A surface built mostly from loops, with acidic side chains scattered among nonpolar ones, poses an awkward chemical problem: a binder must cover the greasy patches without stranding a charge. The target here, a DUF6461 domain-containing protein from Streptomyces, presents such a surface. The structures and binding outcomes that follow all come from computation, and none from experiment.

Target sequence: MPDLLGEGFSLAFVRSLPVDDLLVRYGCAPDSLQRMTLADAREEALDDEEGVMICAGRSGDWSFALQHWGVRILEEGVVQKVSAGTTAVVLISTASAPAFMYVRDGSEICGFDPGLPHLRYGTDPDRFSAEMARAGLPTDGSPAGPGVVSAMLRFAGDTFGLSLSQSSVLRDELLIGTVPEHD

Starting design, a 67-residue minibinder: SFFLVYLWKETKEGGYKEFYVLKFLIKDPDDTITPEELKEIVEELVEEFEEEFGDDSKVNVLVKEVN

Computed backbone of the complex, before any changes:
């Protein structure tokens, strides 16, 4: 999955929520929603100077939202709106600031930087300690090894059953929305 | 307490968007500041820096208190 999407992306998986609802909760204008492939969406995002493009699709019981070269999901209020009435898992893959967050109905249950997995936040920051340790994310203050993003993705896959297949991402039409910029 | 502080901005140069993100770990051993107060301090410092160097691009700030 990270190799398919390159560096500098954010993913939000949201359980039992239609993709169009996910994009609207994320802040996309409802009249901006359109279907296109990932390749076309990437080309349009590179040329688009007017807004933030979010790509959404399905993976089992989850809908996912993908933003390339951005972390809009971390802006104030966004993860609360996205997770309302359900569960969201946020996975951020950047070179300098990878991040994990588990949110339920707007409550940030557990979050961390996989490079510092012993330093966690949330209302239940120890909730996944065993799952993290099994995936190679030390929870006891031991140094994190190399490949922390791979370990974070393994942790998420093993714990929540999250996956994106190359075929689903590359060949299927996704739903694309635009979050308006005001500046 | 420790704080994870995220700073990021999106910029539009050369006909496409670029994205910059930094993360800091800040220690407050005396528990003298809340995450909200630290966010405000960081935002003010960023604004002062941007004024001095003529950069009016918005920088986003997120602060999380870690355990």

The binder meets the target with three strands. Its Trp8 and Phe19 lie around target Val71, its Lys23 and Lys64 form salt bridges with target Asp113 and Glu108, and both ends of its chain approach target Leu119 to Tyr121. Each variant carries changes to the template, the best binder so far, which is initially the starting design.

## Variant 1: positions 2 and 64

Following the changes Phe2 to Ala and Lys64 to Asp, the predicted complex is less stable. In the template, Phe2 rests against target Leu119, while Lys64 pairs with target Glu108 and lies along Tyr121. The variant cannot be placed reliably, so its contacts are unknown. Lost nonpolar surface and an acid facing Glu108 are both plausible causes.

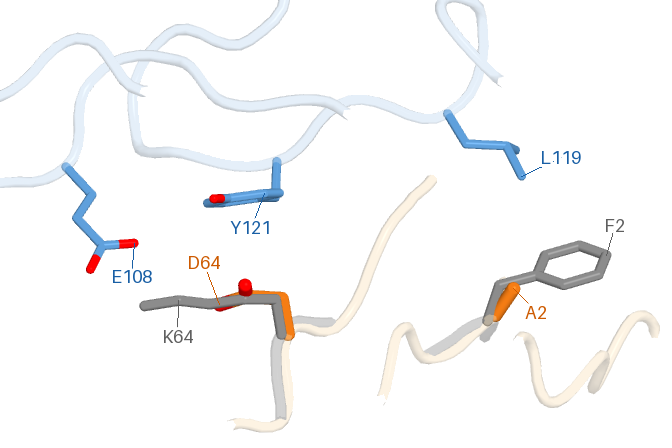
Phe2 to Ala and Lys64 to Asp near target Glu108, Leu119 and Tyr121, with old side chains gray, new ones orange and target residues blue. Only one of the repeated predictions is pictured each time, with dashes for its possible hydrogen bonds; the description keeps to bonds found in a majority of the models.

## Variant 2: positions 19 and 60

With Phe19 to Glu and Asn60 to Asp, the binder underperforms the template in the model, and its position becomes uncertain. Phe19 had covered target Trp69, Gly70 and Val71, where a carboxylate would probably be costly to bury. Asn60 only grazed target Glu75, but an aspartate there could add repulsion.

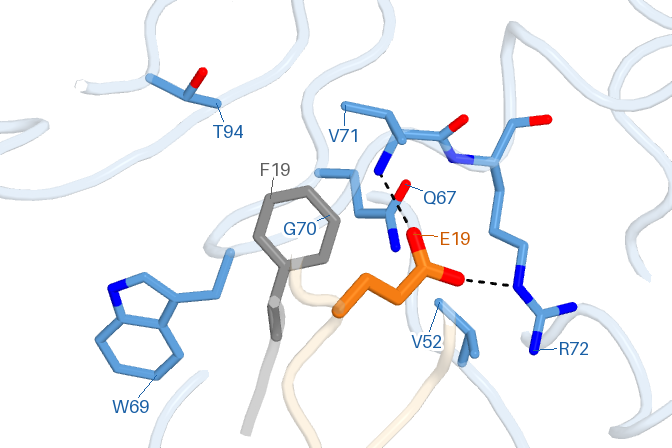
Phe19 to Glu beside target Trp69, Gly70 and Val71.

## Variant 3: positions 66 and 67

The model indicates that Val66 to Ala and Asn67 to Trp strengthen the interface. Alanine keeps valine's contact with target Leu119 but gives up Arg120 and Tyr121. Tryptophan preserves the backbone hydrogen bond to Arg120 and reaches Tyr121, which binder Leu4 now also meets. Better nonpolar packing around this tyrosine may explain the gain, though neither change can be credited separately. This variant becomes the template.

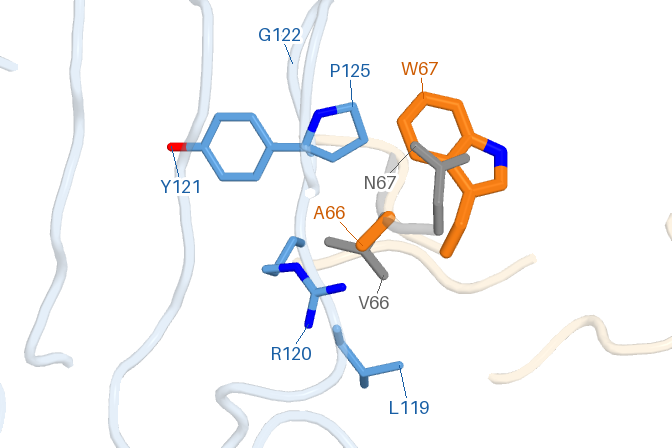
Val66 to Ala and Asn67 to Trp beside target Leu119, Arg120 and Tyr121.

## Variant 4: positions 17 and 23

For the variant with Lys17 to Met and Lys23 to Glu, predicted binding strength falls. Methionine cannot donate lysine's hydrogen bond to the backbone of target Gly51. Glutamate loses contact with target Ala97 and turns the salt bridge with Asp113 into a meeting of like charges, a likely penalty. Binder Val21 also trades target Thr94 for Val71.

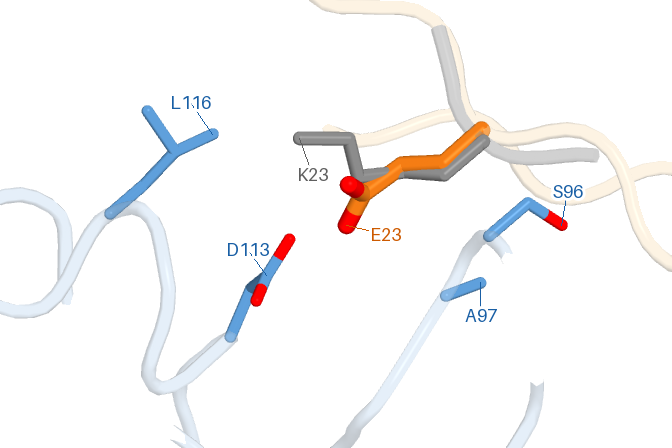
Lys23 to Glu near target Ala97 and Asp113.

## Variant 5: positions 19 and 64

With Phe19 to Lys and Lys64 to Arg, the binder is expected to hold the target far less firmly. Arginine retains both the salt bridge to target Glu108 and the contact with Tyr121, so suspicion falls on position 19. Where the ring spanned target Trp69, Gly70, Val71 and Thr94, lysine reaches only Gly70. Along the same strand, binder Val21 loses target Thr94 and binder Lys23 loses target Ala97.

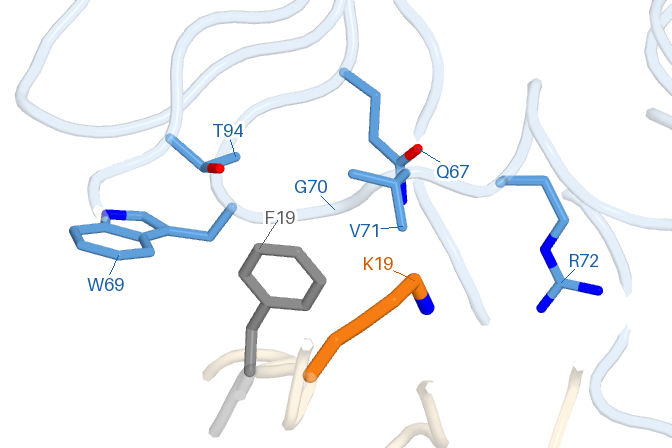
Phe19 to Lys near target Trp69, Gly70, Val71 and Thr94.

## Variant 6: positions 19 and 67

After Phe19 to Leu and Trp67 to Asn, the modelled complex is less stable. Leucine still meets target Trp69, Gly70 and Val71, but both it and binder Val21 lose Thr94. Asn67 only skims the target, without tryptophan's Tyr121 contact or the backbone bond to Arg120. Both sites give something up, so the cost cannot be apportioned.

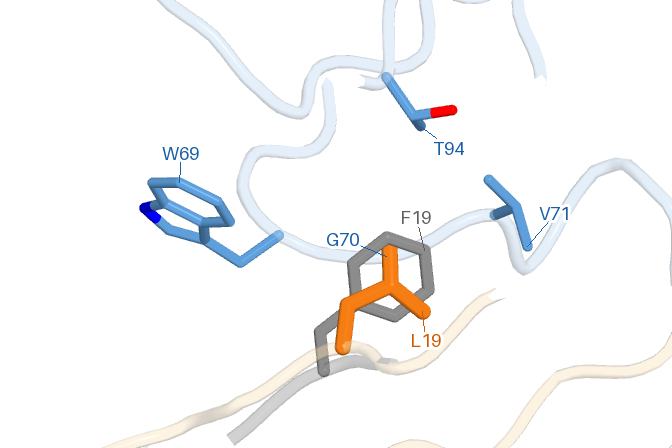
Phe19 to Leu beside target Trp69, Gly70, Val71 and Thr94.

## Variant 7: positions 21 and 66

Carrying Val21 to Ser and Ala66 to Gln, the binder falls short of the template in the prediction. Serine keeps the backbone hydrogen bond to target Ser96, but the small polar side chain loses valine's contacts with Thr94 and Ala97. Glutamine meets target Tyr121 instead of Leu119, and binder Trp67 loses its backbone bond to target Arg120, suggesting that the chain end is displaced.

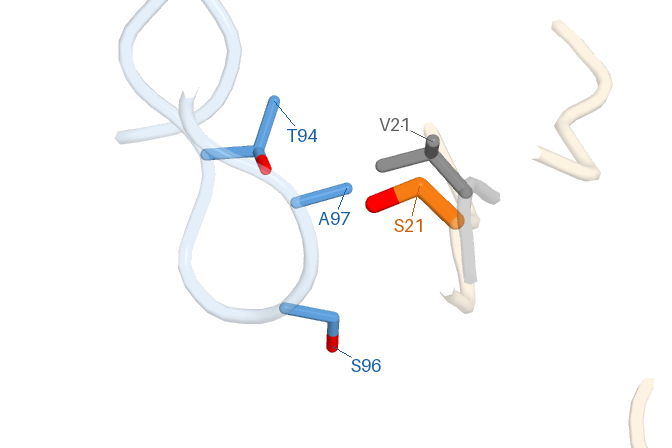
Val21 to Ser near target Thr94, Ser96 and Ala97.

## Variant 8: positions 6 and 17

According to the model, Tyr6 to Glu and Lys17 to Gln greatly weaken the interface, and no dependable binding geometry emerges. Tyr6 had rested on target Ala97, and Lys17 had bonded to the backbone of target Gly51. An acid is probably a poor partner for alanine's methyl group, and the pair also makes the binder more negative against an acidic site.

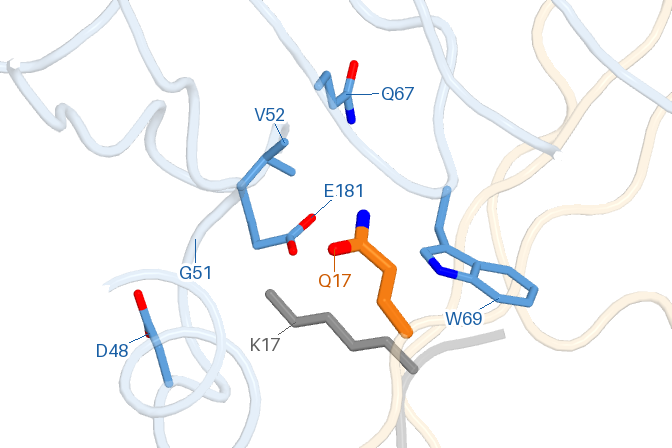
Lys17 to Gln near target Asp48, Gly51 and Glu181.

## Variant 9: positions 21 and 22

For the variant with Val21 to Ile and Leu22 to Gln, computed binding strength grows. Isoleucine keeps valine's contacts with target Thr94 and Ala97 and its backbone bond to Ser96, and it extends to Val71. Residue 22 remains marginal to target Ser96 and Ala97. The extra carbon at position 21 is thus the likelier source of the gain, although it is not tested alone. Both changes enter the template.

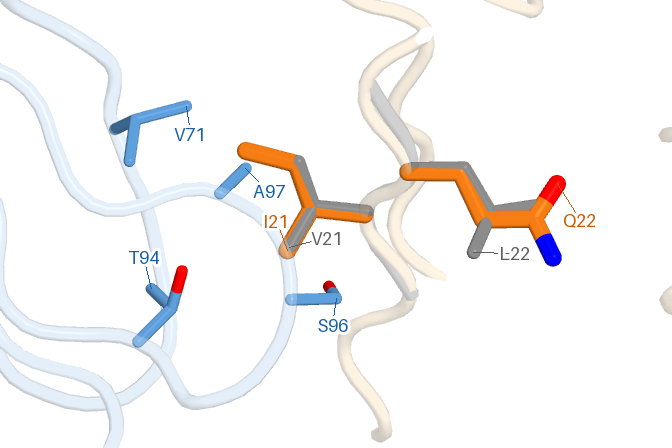
Val21 to Ile and Leu22 to Gln near target Val71, Thr94, Ser96 and Ala97.

## Variant 10: positions 8 and 19

With Trp8 to Arg and Phe19 to Trp, the predicted grip on the target is much looser, and the binder's placement is unresolved. Trp8 had covered target Val71, Leu74 and Glu75, next to Phe19 on target Trp69 to Val71. Arginine could in principle pair with Glu75, but it poorly replaces a broad nonpolar ring. Tryptophan may also be too bulky at position 19.

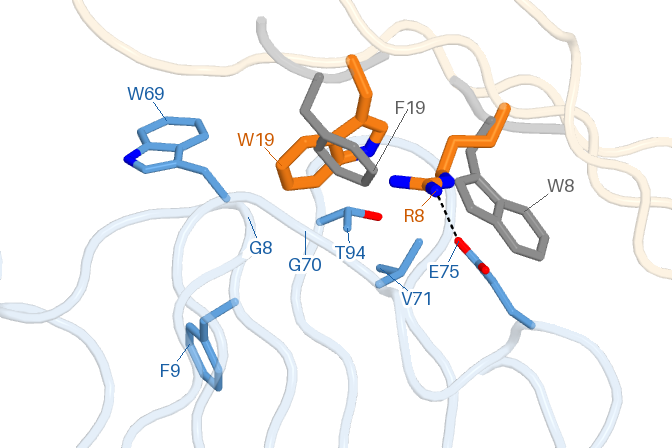
Trp8 to Arg and Phe19 to Trp around target Trp69, Val71 and Glu75.

## Variant 11: positions 2 and 64

Following Phe2 to Val and Lys64 to Asn, the complex is computed to be less stable. Valine still touches target Leu119. Asparagine stays against target Tyr121 and hydrogen-bonds to it, which may not repay the lost salt bridge to Glu108. Elsewhere, binder Tyr6 loses target Ala99, binder Lys23 loses target Ala97, and binder Leu25 moves from target Leu119 to Leu116.

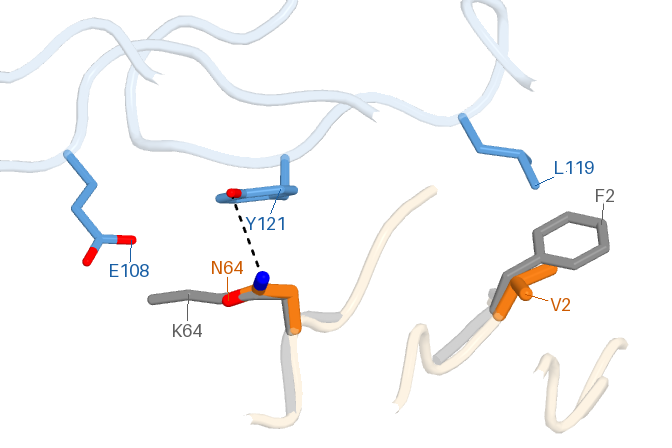
Phe2 to Val and Lys64 to Asn near target Glu108, Leu119 and Tyr121.

## Variant 12: positions 10 and 59

With Glu10 to Thr and Val59 to Thr, the binder outperforms the template in the model. Glu10 had sat close to the like charge of target Glu181, whereas threonine is neutral and makes no lasting contact. Position 59, in a loop, has no persistent target partner before or after. Relief of repulsion is the simplest interpretation, and both threonines are carried forward.

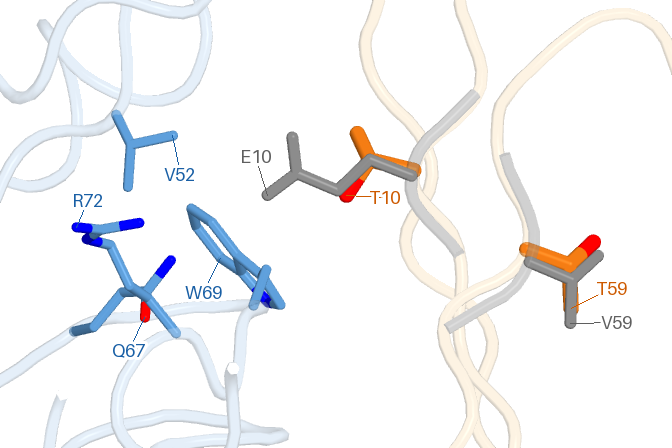
Glu10 to Thr and Val59 to Thr, shown with target Val52, Gln67, Trp69 and Arg72.

## Variant 13: positions 19 and 25

The prediction is that Phe19 to Leu and Leu25 to Val weaken the interface. Leu19 retains target Trp69 and Gly70 but loses Val71. Leu25 had lain against target Leu119, whereas the shorter valine only brushes Leu116 and Leu119. Both changes preserve nonpolar character, so insufficient reach is the probable fault.

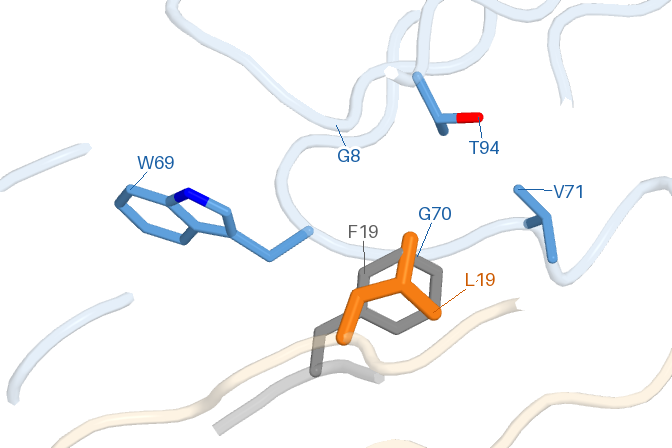
Phe19 to Leu near target Trp69, Gly70 and Val71.

## Variant 14: positions 19 and 23

For the variant with Phe19 to Leu and Lys23 to Leu, expected binding strength shrinks. Leu19 gains target Gly8 and keeps Trp69 and Gly70, but both it and binder Ile21 lose Val71. Leu23 loses target Ala97 and touches Asp113 without being able to form a salt bridge, probably an unfavorable arrangement. Binder Lys17 also loses its bond to target Gly51 and a salt bridge with Glu181.

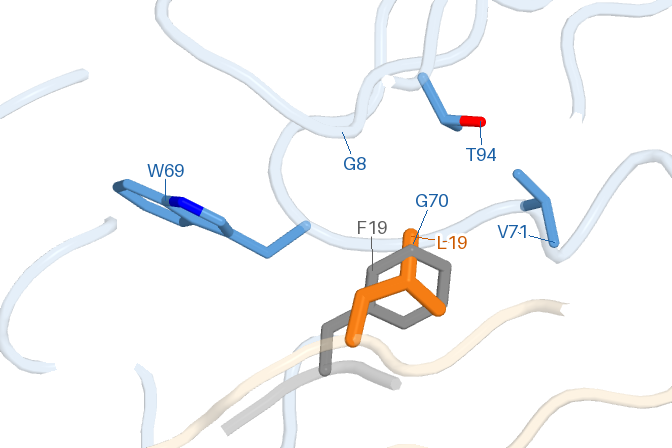
Phe19 to Leu near target Gly8, Trp69, Gly70 and Val71.

## Variant 15: positions 12 and 64

With Lys12 to Gln and Lys64 to Trp, the modelled binder holds the target much less firmly. Glutamine all but loses lysine's contact with target Glu49. Tryptophan touches target Leu74, Met101 and Tyr121 but forfeits the salt bridge to Glu108. The added nonpolar contact apparently cannot offset removing two positive charges from beside target acids.

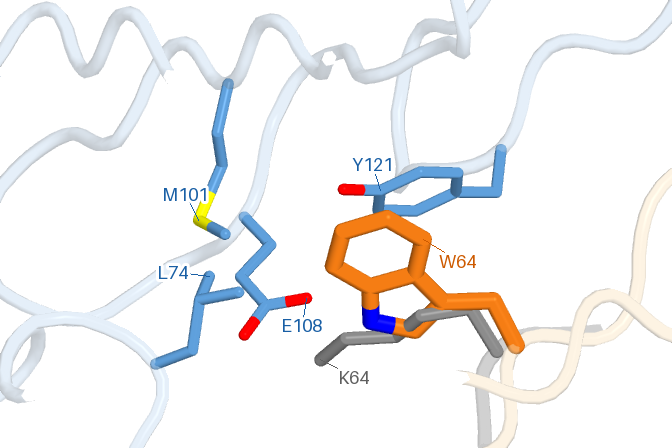
Lys64 to Trp among target Leu74, Met101, Glu108 and Tyr121.

## Variant 16: positions 17 and 23

Following Lys17 to Pro and Lys23 to Arg, the predicted complex is about equally stable. Proline gives up lysine's hydrogen bonds to the backbone of target Asp48 and Gly51, its contact with Glu49 and its salt bridge with Glu181. Arginine keeps target Ala97 and the Asp113 salt bridge, and adds Leu116. Either Lys17 contributes less than its contacts imply, or arginine compensates. The template stays unchanged.

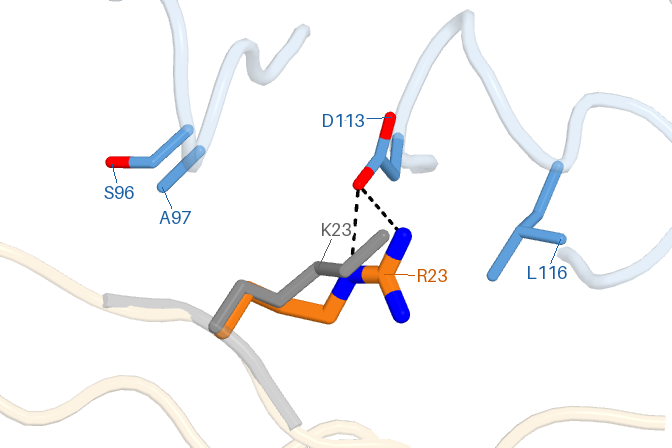
Lys23 to Arg near target Ala97, Asp113 and Leu116.

## Variant 17: positions 2 and 67

Bearing Phe2 to His and Trp67 to Asn, the binder is predicted to surpass the template. Histidine meets target Leu119 as phenylalanine did, and asparagine keeps the backbone bond to Arg120. These contacts do not explain the gain. In this template Trp67 no longer shows its earlier contact with target Tyr121, so there may be little to lose by restoring asparagine. Both changes are kept.

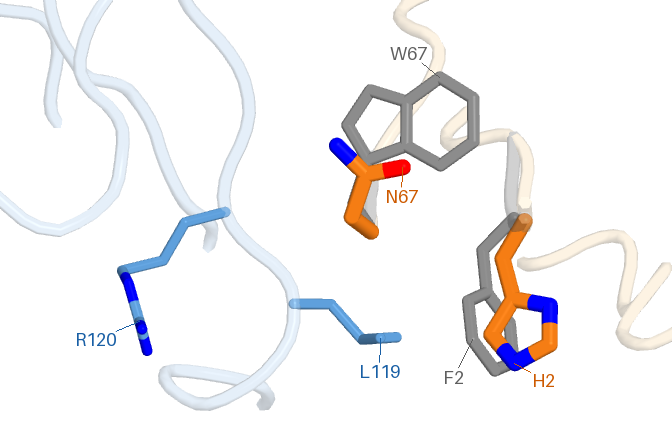
Phe2 to His and Trp67 to Asn beside target Leu119 and Arg120.

## Variant 18: positions 6 and 66

In the model, Tyr6 to Gln and Ala66 to Phe sharply weaken the interface. Glutamine makes only glancing contact with target Leu74 and Ala97, where tyrosine had sat against Ala97. Phenylalanine extends beyond target Leu119 to Arg120 and Tyr121, but binder Leu4 loses Tyr121 and binder Asn67 loses its backbone bond to Arg120. The new ring may crowd out its neighbors, adding to any cost at position 6.

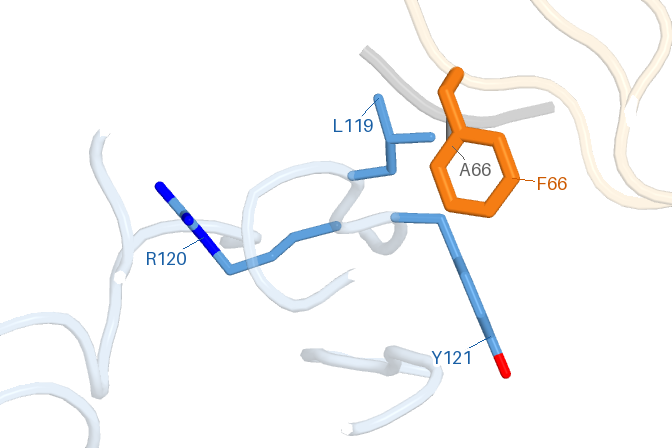
Ala66 to Phe beside target Leu119, Arg120 and Tyr121.

## The resulting design

Variant 17 is the best overall, with a confidently modelled interface and a predicted outcome far better than the starting design's. It differs from the start by Phe2 to His, Glu10 to Thr, Val21 to Ile, Leu22 to Gln, Val59 to Thr and Val66 to Ala.

Final sequence: SHFLVYLWKTTKEGGYKEFYIQKFLIKDPDDTITPEELKEIVEELVEEFEEEFGDDSKTNVLVKEAN

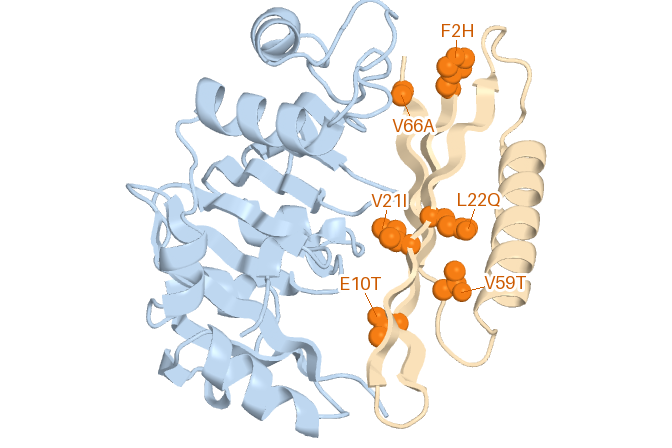
The final complex, with the target pale blue, the binder pale orange and side chains that differ from the start as orange spheres.

## What the target asks of a binder

Because the changes come in pairs, preferences at single positions remain inferences. The predictions favor a nonpolar center: binder Phe19 over target Trp69 to Val71, binder Trp8 and Leu62 against target Leu74, binder Tyr6 on target Ala97, and binder Ile21 spanning target Val71, Thr94 and Ala97 while its backbone bonds to Ser96. Every variant replacing Phe19 fares worse, even with leucine.

Around this center, they favor lysine or arginine at binder position 23 for target Asp113, lysine at 64 for target Glu108, and a neutral residue at 10 near target Glu181. Binder Lys17 appears more negotiable. Along target Leu119 to Tyr121, they favor binder His2, Leu4, Leu25 and a small residue at 66, with the backbone of residue 67 bonded to target Arg120.

The features to avoid, on these predictions, are acids facing the target's acids, polar or charged replacements in the nonpolar center, side chains too short to reach their partners, and bulk that costs a salt bridge or a backbone hydrogen bond.